# Side-chain changes in a minibinder against a GntR family transcriptional regulator

The target was a GntR family transcriptional regulator: MAEIGKYNVLKVVKDLDFGLYLDGGEELGEILIPRRYVPVNCTVGNELEVFIYLDSEDRLIATTEMPEATVGEFAFLEAVSVSKVGAFLNWGLPKDLLVPFREQKMDIEKGKKYVVYIYLDDESRRIAGSTKIEKFLDNLPPNYHVGQQVDLMVFNQSELGYKAIVNGMHTGIIYDNEVFRNLKKGEKIKGYIKKVREDDKIDLVLEKPGYGKVDGIAQALLERLKKANGFIDITDKSPADEIARRLGISKKNFKKAVGALYKQKIITIEAGGIRLLE

The starting minibinder was: SALLRFIQDAIMFLRRLMKELRRMYRAAMKAGGEDEEEFQKEYVRIMKFLQRESKRLERLEKELEAQ

This is the structural model for those sequences.
């Protein structure tokens, strides 16, 4: 089923001097792709991946060009003009993205960039943007685990820290005491789930949480492995007094150090001991 | 549940993969080169497969969330 505002693989059904017609199915019919976007030797019977949108005359048109984002996604876009109907933002296609006045959380100024959500107006079939991004976030319960890596787009700053879009679906906060540099609006970064609260609020960090606080013990074990030519014949089944005598650490801390080094792919765990992978 | 999380992670992985493949493909086609026709046919085959599997996983996710 062909979808407006998304990428589609469609069959070529006509080949004319000015372009191809693609089979958009019963709902969309035949869709023009102008010749300038058509790959070499693509003709009737071939299939082509295209983005479908409306041209300035509200006709369905296909392109092989890439907008910065598609329907259902967020983007950080520059306003190129403001008119009686709203703001027009550059999203990478010849027809600019309209942000209607009713979809503006703030006055949009030419030359400035804004975080927008891209949506399809079902009645007009027009693709439009909204800076009222909150209504497109947090509509499903978060199902993240602590330490999960996520994609972030920074969209706001408050007294507590930075607000970010998490995986294009949820709102999260990166607290000031967890950030050691200034983040910019629209910045795309990797982050990690610190906590999903009982009210579904999401706390974020920019560094992987976990065994960082036991790095000293893990580092000491790593140095002992290097001195032993990459192998130590101690396992988590070794007696605790042997571990303490030979390594100078508790069995509990030995298990933590081995777990940290294993998860970092620095060691492998063998039946007879632990081995350095380098 | 663990199954729901696994499905959601797989969907996100497929979306990222399709985005990166499209970006790389479009850049390569802009630069031109030999075997463009064969390269385009293989790209379309791969993307049809990935899009179909992504939609299958999205349907499964919705069914699991309804439980």

All structures and changes in binding described here were computed predictions, not measurements.

## Arg45 to Glu and Lys62 to Ala

This pair of changes ranked higher than the starting design and became the baseline, the design on which further changes were made. Neither position, both on the binder's second helix, had held a steady contact with the target. The new Glu45 lay near the like-charged target Glu47, and binder Gln51 lost its hydrogen bond to target Glu49, so the contacts did not explain the gain.

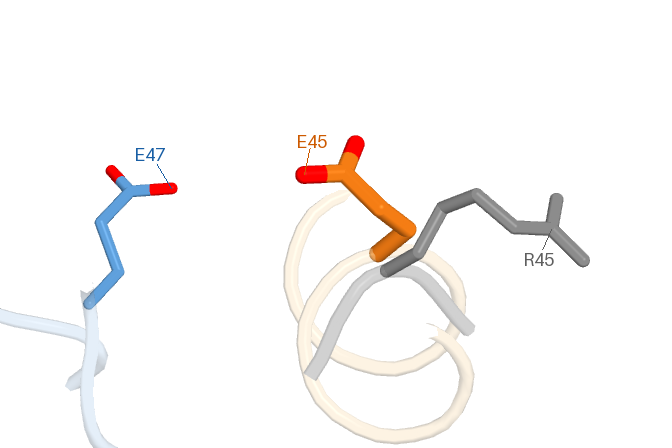
Arg45 to Glu beside target Glu47, with the old side chain in gray, the new one in orange and the target in blue. Dashes in these pictures mark polar contacts in a single prediction; the discussion ignores those that don't recur across predictions.

## Leu4 to Lys, Glu37 to Tyr, Tyr43 to Asp and Glu65 to Gln

The variant ranked far lower and could not be placed reliably on the target. In the baseline, binder Tyr43 had packed against and hydrogen-bonded to target Glu49, as binder Glu37 had with target Asn41. An aspartate facing Glu49 may have introduced repulsion, although no change was tested alone.

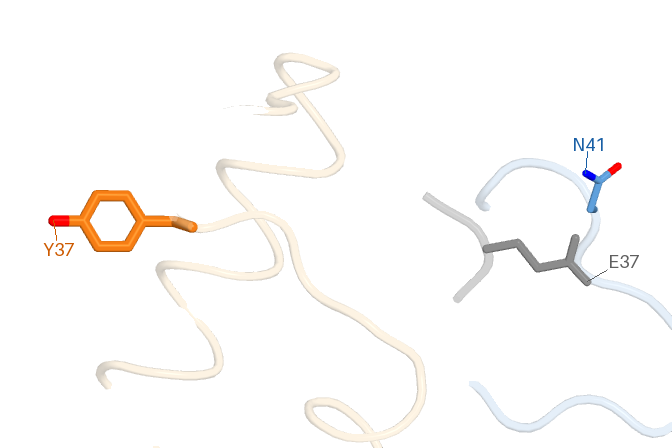
Glu37 to Tyr near target Asn41, overlaid on the baseline pose.

## Arg23 to Tyr, Arg26 to Gln, Met47 to Ala and Lys48 to Glu

Together these changes were predicted to be very harmful, leaving no dependable model of the complex. Arg26, on the binder's first helix, had formed a salt bridge with target Glu49 and hydrogen bonds to the target backbone at Glu49 and Thr64. Binder Lys48 had paired with target Glu47. Removing one positive charge and reversing the other probably suited this acidic surface poorly.

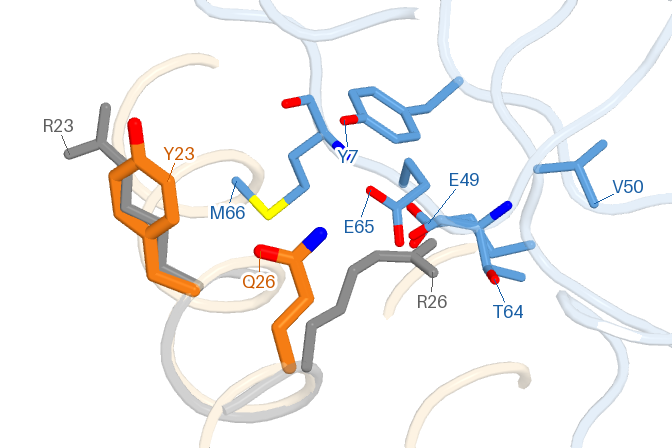
Arg26 to Gln and Arg23 to Tyr on the baseline pose, with target Glu49, Thr64 and Met66.

## Ala2 to Glu, Arg16 to Lys, Phe49 to Tyr and Glu65 to Val

This variant ranked better, and all four changes were carried forward. Lys16, on the binder's first helix, kept the salt bridge to target Asp151, but lacked arginine's hydrogen bond to target Asn167 and sat near the positive target Lys190. The other new side chains made no lasting contacts, leaving the source of the improvement unclear.

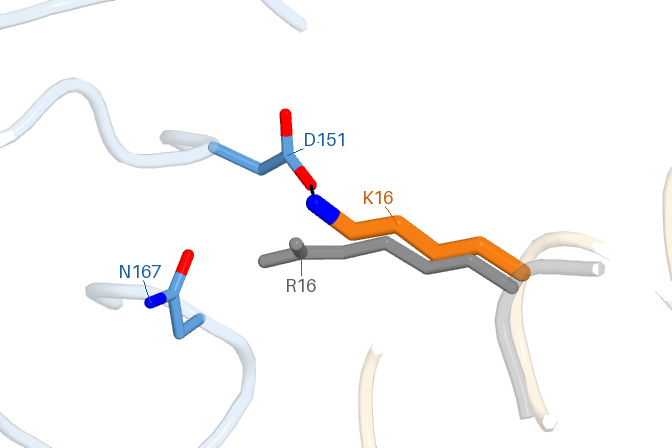
Arg16 to Lys with target Asp151 and Asn167.

## Arg26 to Met and Lys48 to Arg

The two changes were expected to hurt considerably. Binder Met26 still rested against target Met66, but the salt bridge to target Glu49 and the hydrogen bonds to the target backbone were gone. Binder Arg48 preserved the salt bridge to target Glu47, so the loss of arginine's charged, hydrogen-bonding tip at position 26 seemed the likelier cause.

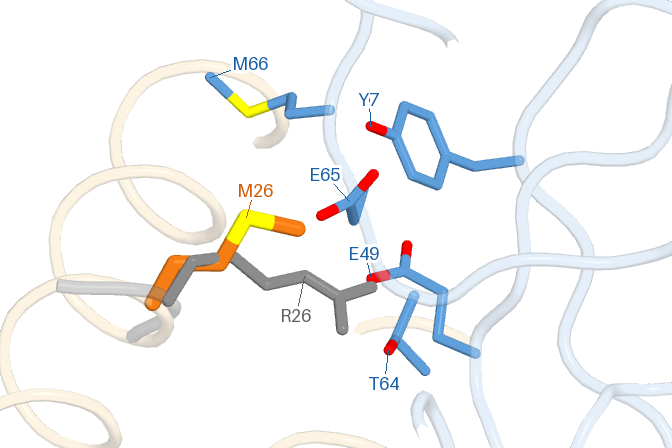
Arg26 to Met among target Tyr7, Glu49, Thr64 and Met66.

## Glu42 to Ala, Tyr43 to His and Ser54 to Val

These changes were predicted to be harmless but brought no gain, and the baseline stood. Binder His43, another polar aromatic, reproduced tyrosine's packing and hydrogen bond with target Glu49. Binder positions 42 and 54 had no steady partner before or after.

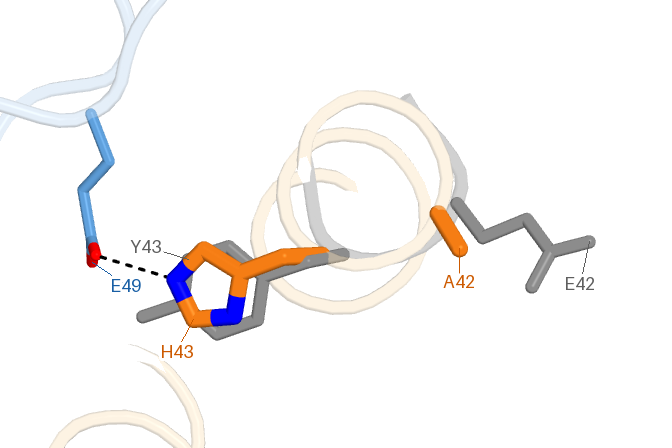
Tyr43 to His and Glu42 to Ala, shown with target Glu49.

## Gln8 to Asn and Gln51 to Met

This pair ranked far worse, and its position on the target was uncertain. In the current baseline, binder Gln51 again hydrogen-bonded to target Glu49, while binder Gln8 only grazed target Leu140 and Asn143. Methionine could not donate that bond, but an earlier variant had improved while losing it, so the contacts offered no clear explanation.

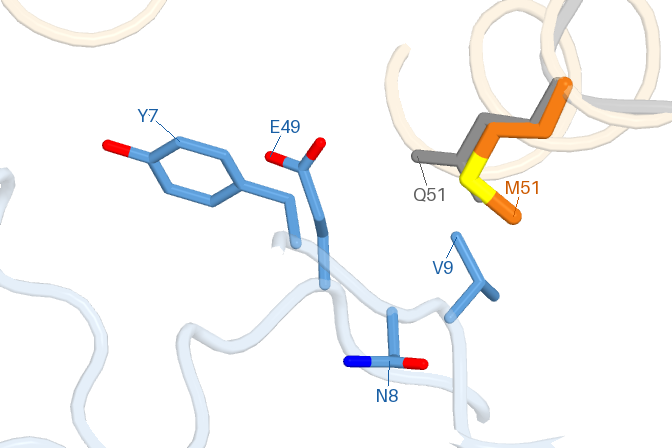
Gln51 to Met on the baseline pose, near target Tyr7, Asn8, Val9 and Glu49.

## Lys16 to His, Gln40 to His, Tyr43 to His and Lys48 to Phe

The variant ranked about level with the baseline and was not adopted. Binder His16, His40 and His43 hydrogen-bonded to target Asp151, the Glu47 backbone and Glu49, respectively. Binder Phe48 stayed against target Val9 but gave up the salt bridge to target Glu47, and binder Arg26 lost its bonds to target Glu49 while still holding target Thr64. New packing, of His40 on target Val40 and binder Met47 on Glu49, may have offset these losses.

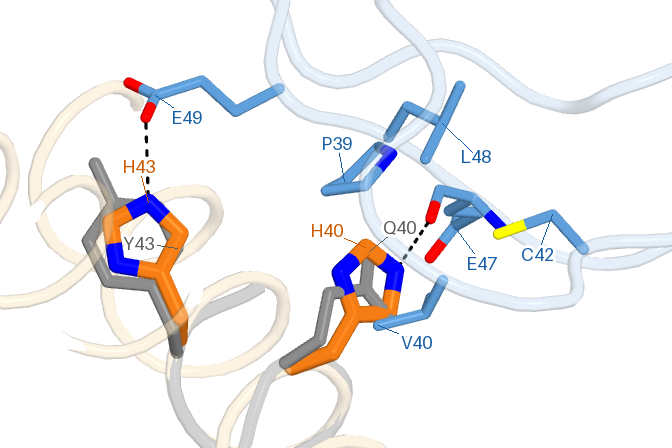
Gln40 to His and Tyr43 to His with target Val40, Glu47 and Glu49.

## Met29 to Gln, Gln51 to Leu and Glu61 to Arg

This set was predicted to be helpful and formed the new baseline. On the binder's second helix, Leu51 traded the hydrogen bond to target Glu49 for packing against target Asn8, and Arg61 reached target Leu140, which glutamate had not. Binder Gln29 merely brushed target Pro39.

Elsewhere, binder Gln8, Met47 and Lys55 gained contacts with target Met169, Glu49 and Met1, respectively, though binder Gln40 lost its hydrogen bond. Broader packing plausibly outweighed the lost polar bonds, but no single change could be credited.

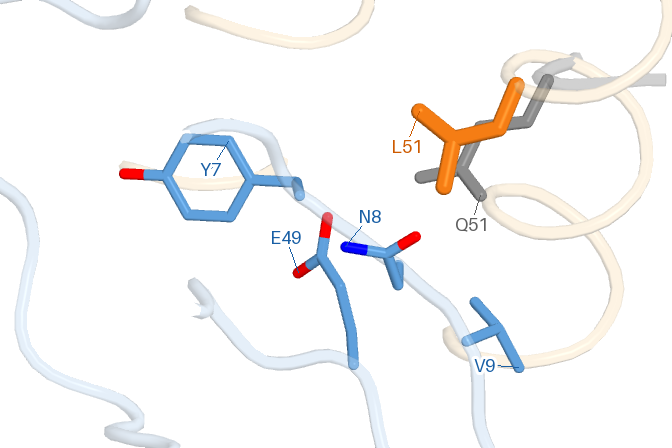
Gln51 to Leu beside target Tyr7, Asn8, Val9 and Glu49.

## Met12 to Thr, Val44 to Tyr and Lys55 to Arg

The combination ranked far lower and yielded no trustworthy pose. Binder Met12 had lain against target Asn167, binder Val44 against target Glu47, and binder Lys55 had bonded to target Glu3 and the Met1 backbone. Threonine may have been too short, or tyrosine too bulky, to preserve the fit.

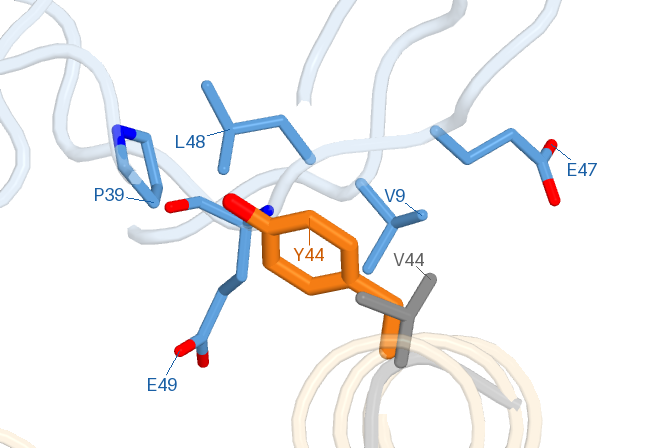
Val44 to Tyr on the baseline pose, with target Val9, Pro39 and Glu47.

## Arg5 to Tyr, Asp35 to Pro, Gln40 to His and Tyr43 to Arg

This variant ranked worse than the baseline. Binder Tyr5 added packing against target Pro142, while binder Arg43 replaced tyrosine's packing and hydrogen bond at target Glu49 with a salt bridge. A polar ring may have suited that site better than a charge, though the proline in the binder's loop could also have been responsible.

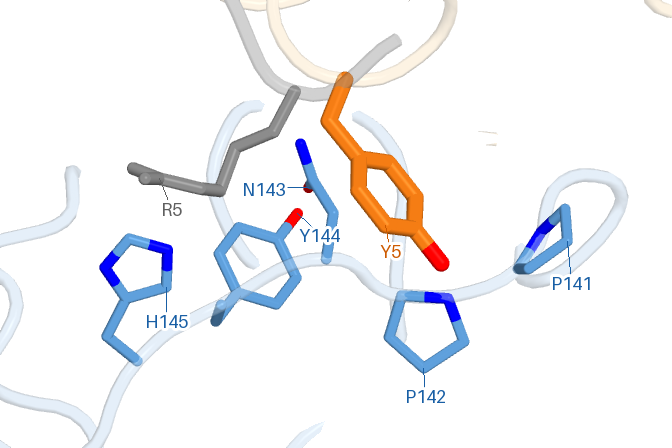
Arg5 to Tyr with target Pro141, Pro142 and Asn143.

## Arg22 to Met, Gln29 to Val and Leu51 to Asn

These changes were expected to hurt greatly, and no reliable complex emerged. Arg22, on the binder's first helix, had packed against target Tyr7, Glu49 and Met66 while forming a salt bridge with Glu49. Methionine offered length without charge, and the polar Asn51 may also have disturbed the binder's packing against target Asn8.

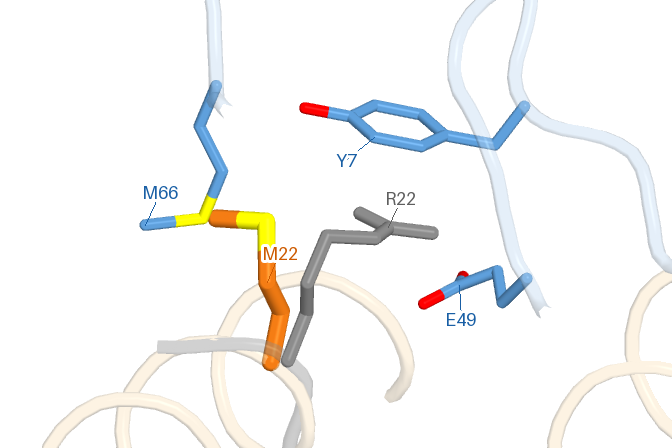
Arg22 to Met on the baseline pose, among target Tyr7, Glu49 and Met66.

## Leu4 to Phe, Met12 to Ser, Arg22 to Lys and Arg61 to Leu

The variant ranked far lower, with its binding arrangement unresolved. Binder Leu4, Met12 and Arg61 had packed against target Pro141, Asn167 and Leu140, respectively. Binder Lys22 retained the charge but lacked arginine's flat guanidinium group, which may have mattered beside target Tyr7. With all four contacts altered, the cause could not be isolated.

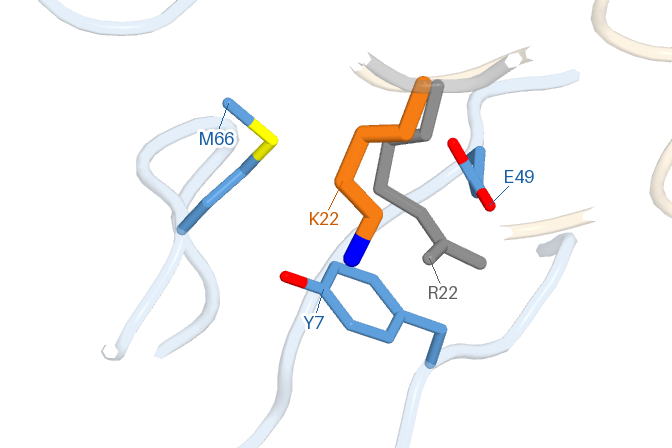
Arg22 to Lys on the baseline pose, with target Tyr7, Glu49 and Met66.

## Met12 to Val and Arg23 to Pro

This pair was predicted to be severely harmful and gave no convincing pose. Binder Arg23 had only skimmed target Met66, but proline tends to break helices and would have sat between binder Arg22 and Arg26. Valine also shortened the side chain that had reached target Asn167, so either change could have contributed.

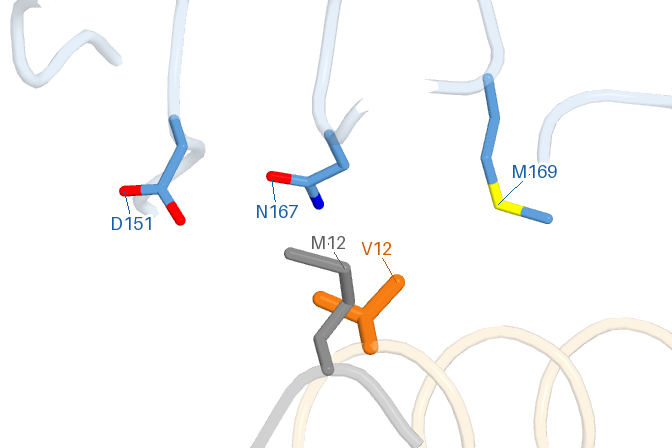
Met12 to Val near target Asp151, Asn167 and Met169.

## Gln8 to Asn, Asp9 to Ile, Glu45 to Leu and Lys48 to Glu

This set ranked far worse and could not be positioned with confidence. Binder Leu45 removed a negative charge near target Glu47, but binder Glu48 introduced one where a salt bridge had been, probably causing repulsion. Shortening binder Gln8 may also have cost its packing against target Met169.

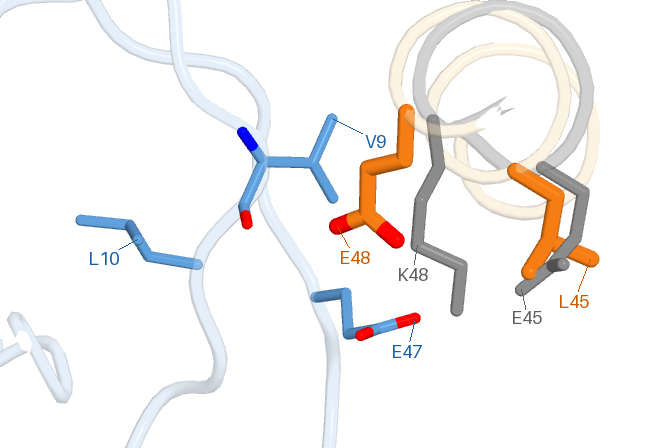
Lys48 to Glu and Glu45 to Leu on the baseline pose, with target Val9, Leu10 and Glu47.

## The final design and what the predictions favored

The best design came from the variant with Met29 to Gln, Gln51 to Leu and Glu61 to Arg, and ranked far higher than the start. It also carried Ala2 to Glu, Arg16 to Lys, Arg45 to Glu, Phe49 to Tyr, Lys62 to Ala and Glu65 to Val.

Its sequence was: SELLRFIQDAIMFLRKLMKELRRMYRAAQKAGGEDEEEFQKEYVEIMKYLLRESKRLERLRAELVAQ

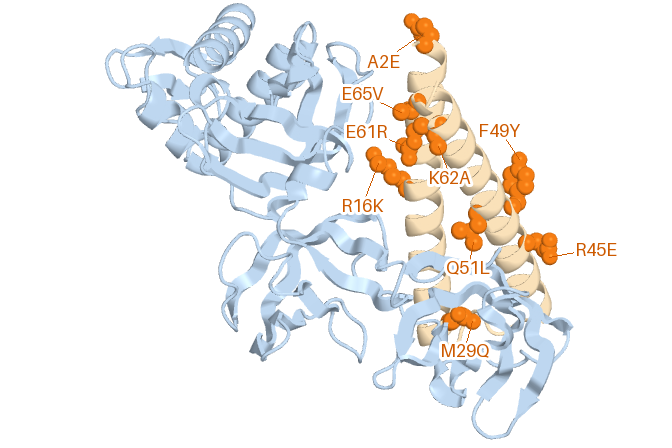
The final complex, with the target in pale blue, the binder in pale orange and side chains that differ from the start as orange spheres.

Because changes always came in groups, preferences at single positions remained inferences. Around target Glu49, Tyr7, Thr64 and Met66, the predictions favored binder arginines at 22 and 26 and a hydrogen-bonding ring, tyrosine or histidine, at 43. Along target Asn8, Val9 and Glu47, they favored a compact Val44, a nonpolar Leu51 and Lys48 on the binder, although phenylalanine at 48 was tolerated in one combination.

Toward target Asp151, Asn167 and Met169, the binder fared best with a hydrogen-bond donor such as lysine at 16 and the long side chains of Met12 and Gln8. Binder Leu4, Arg5, Arg61 and Val65 covered the target loop from Leu140 to Asn143, and binder Lys55 paired with target Glu3. The predictions disfavored variants that put acids at binder positions 43 or 48, replaced Arg22 or Arg26, shortened residues 8 or 12, or placed proline within the first helix.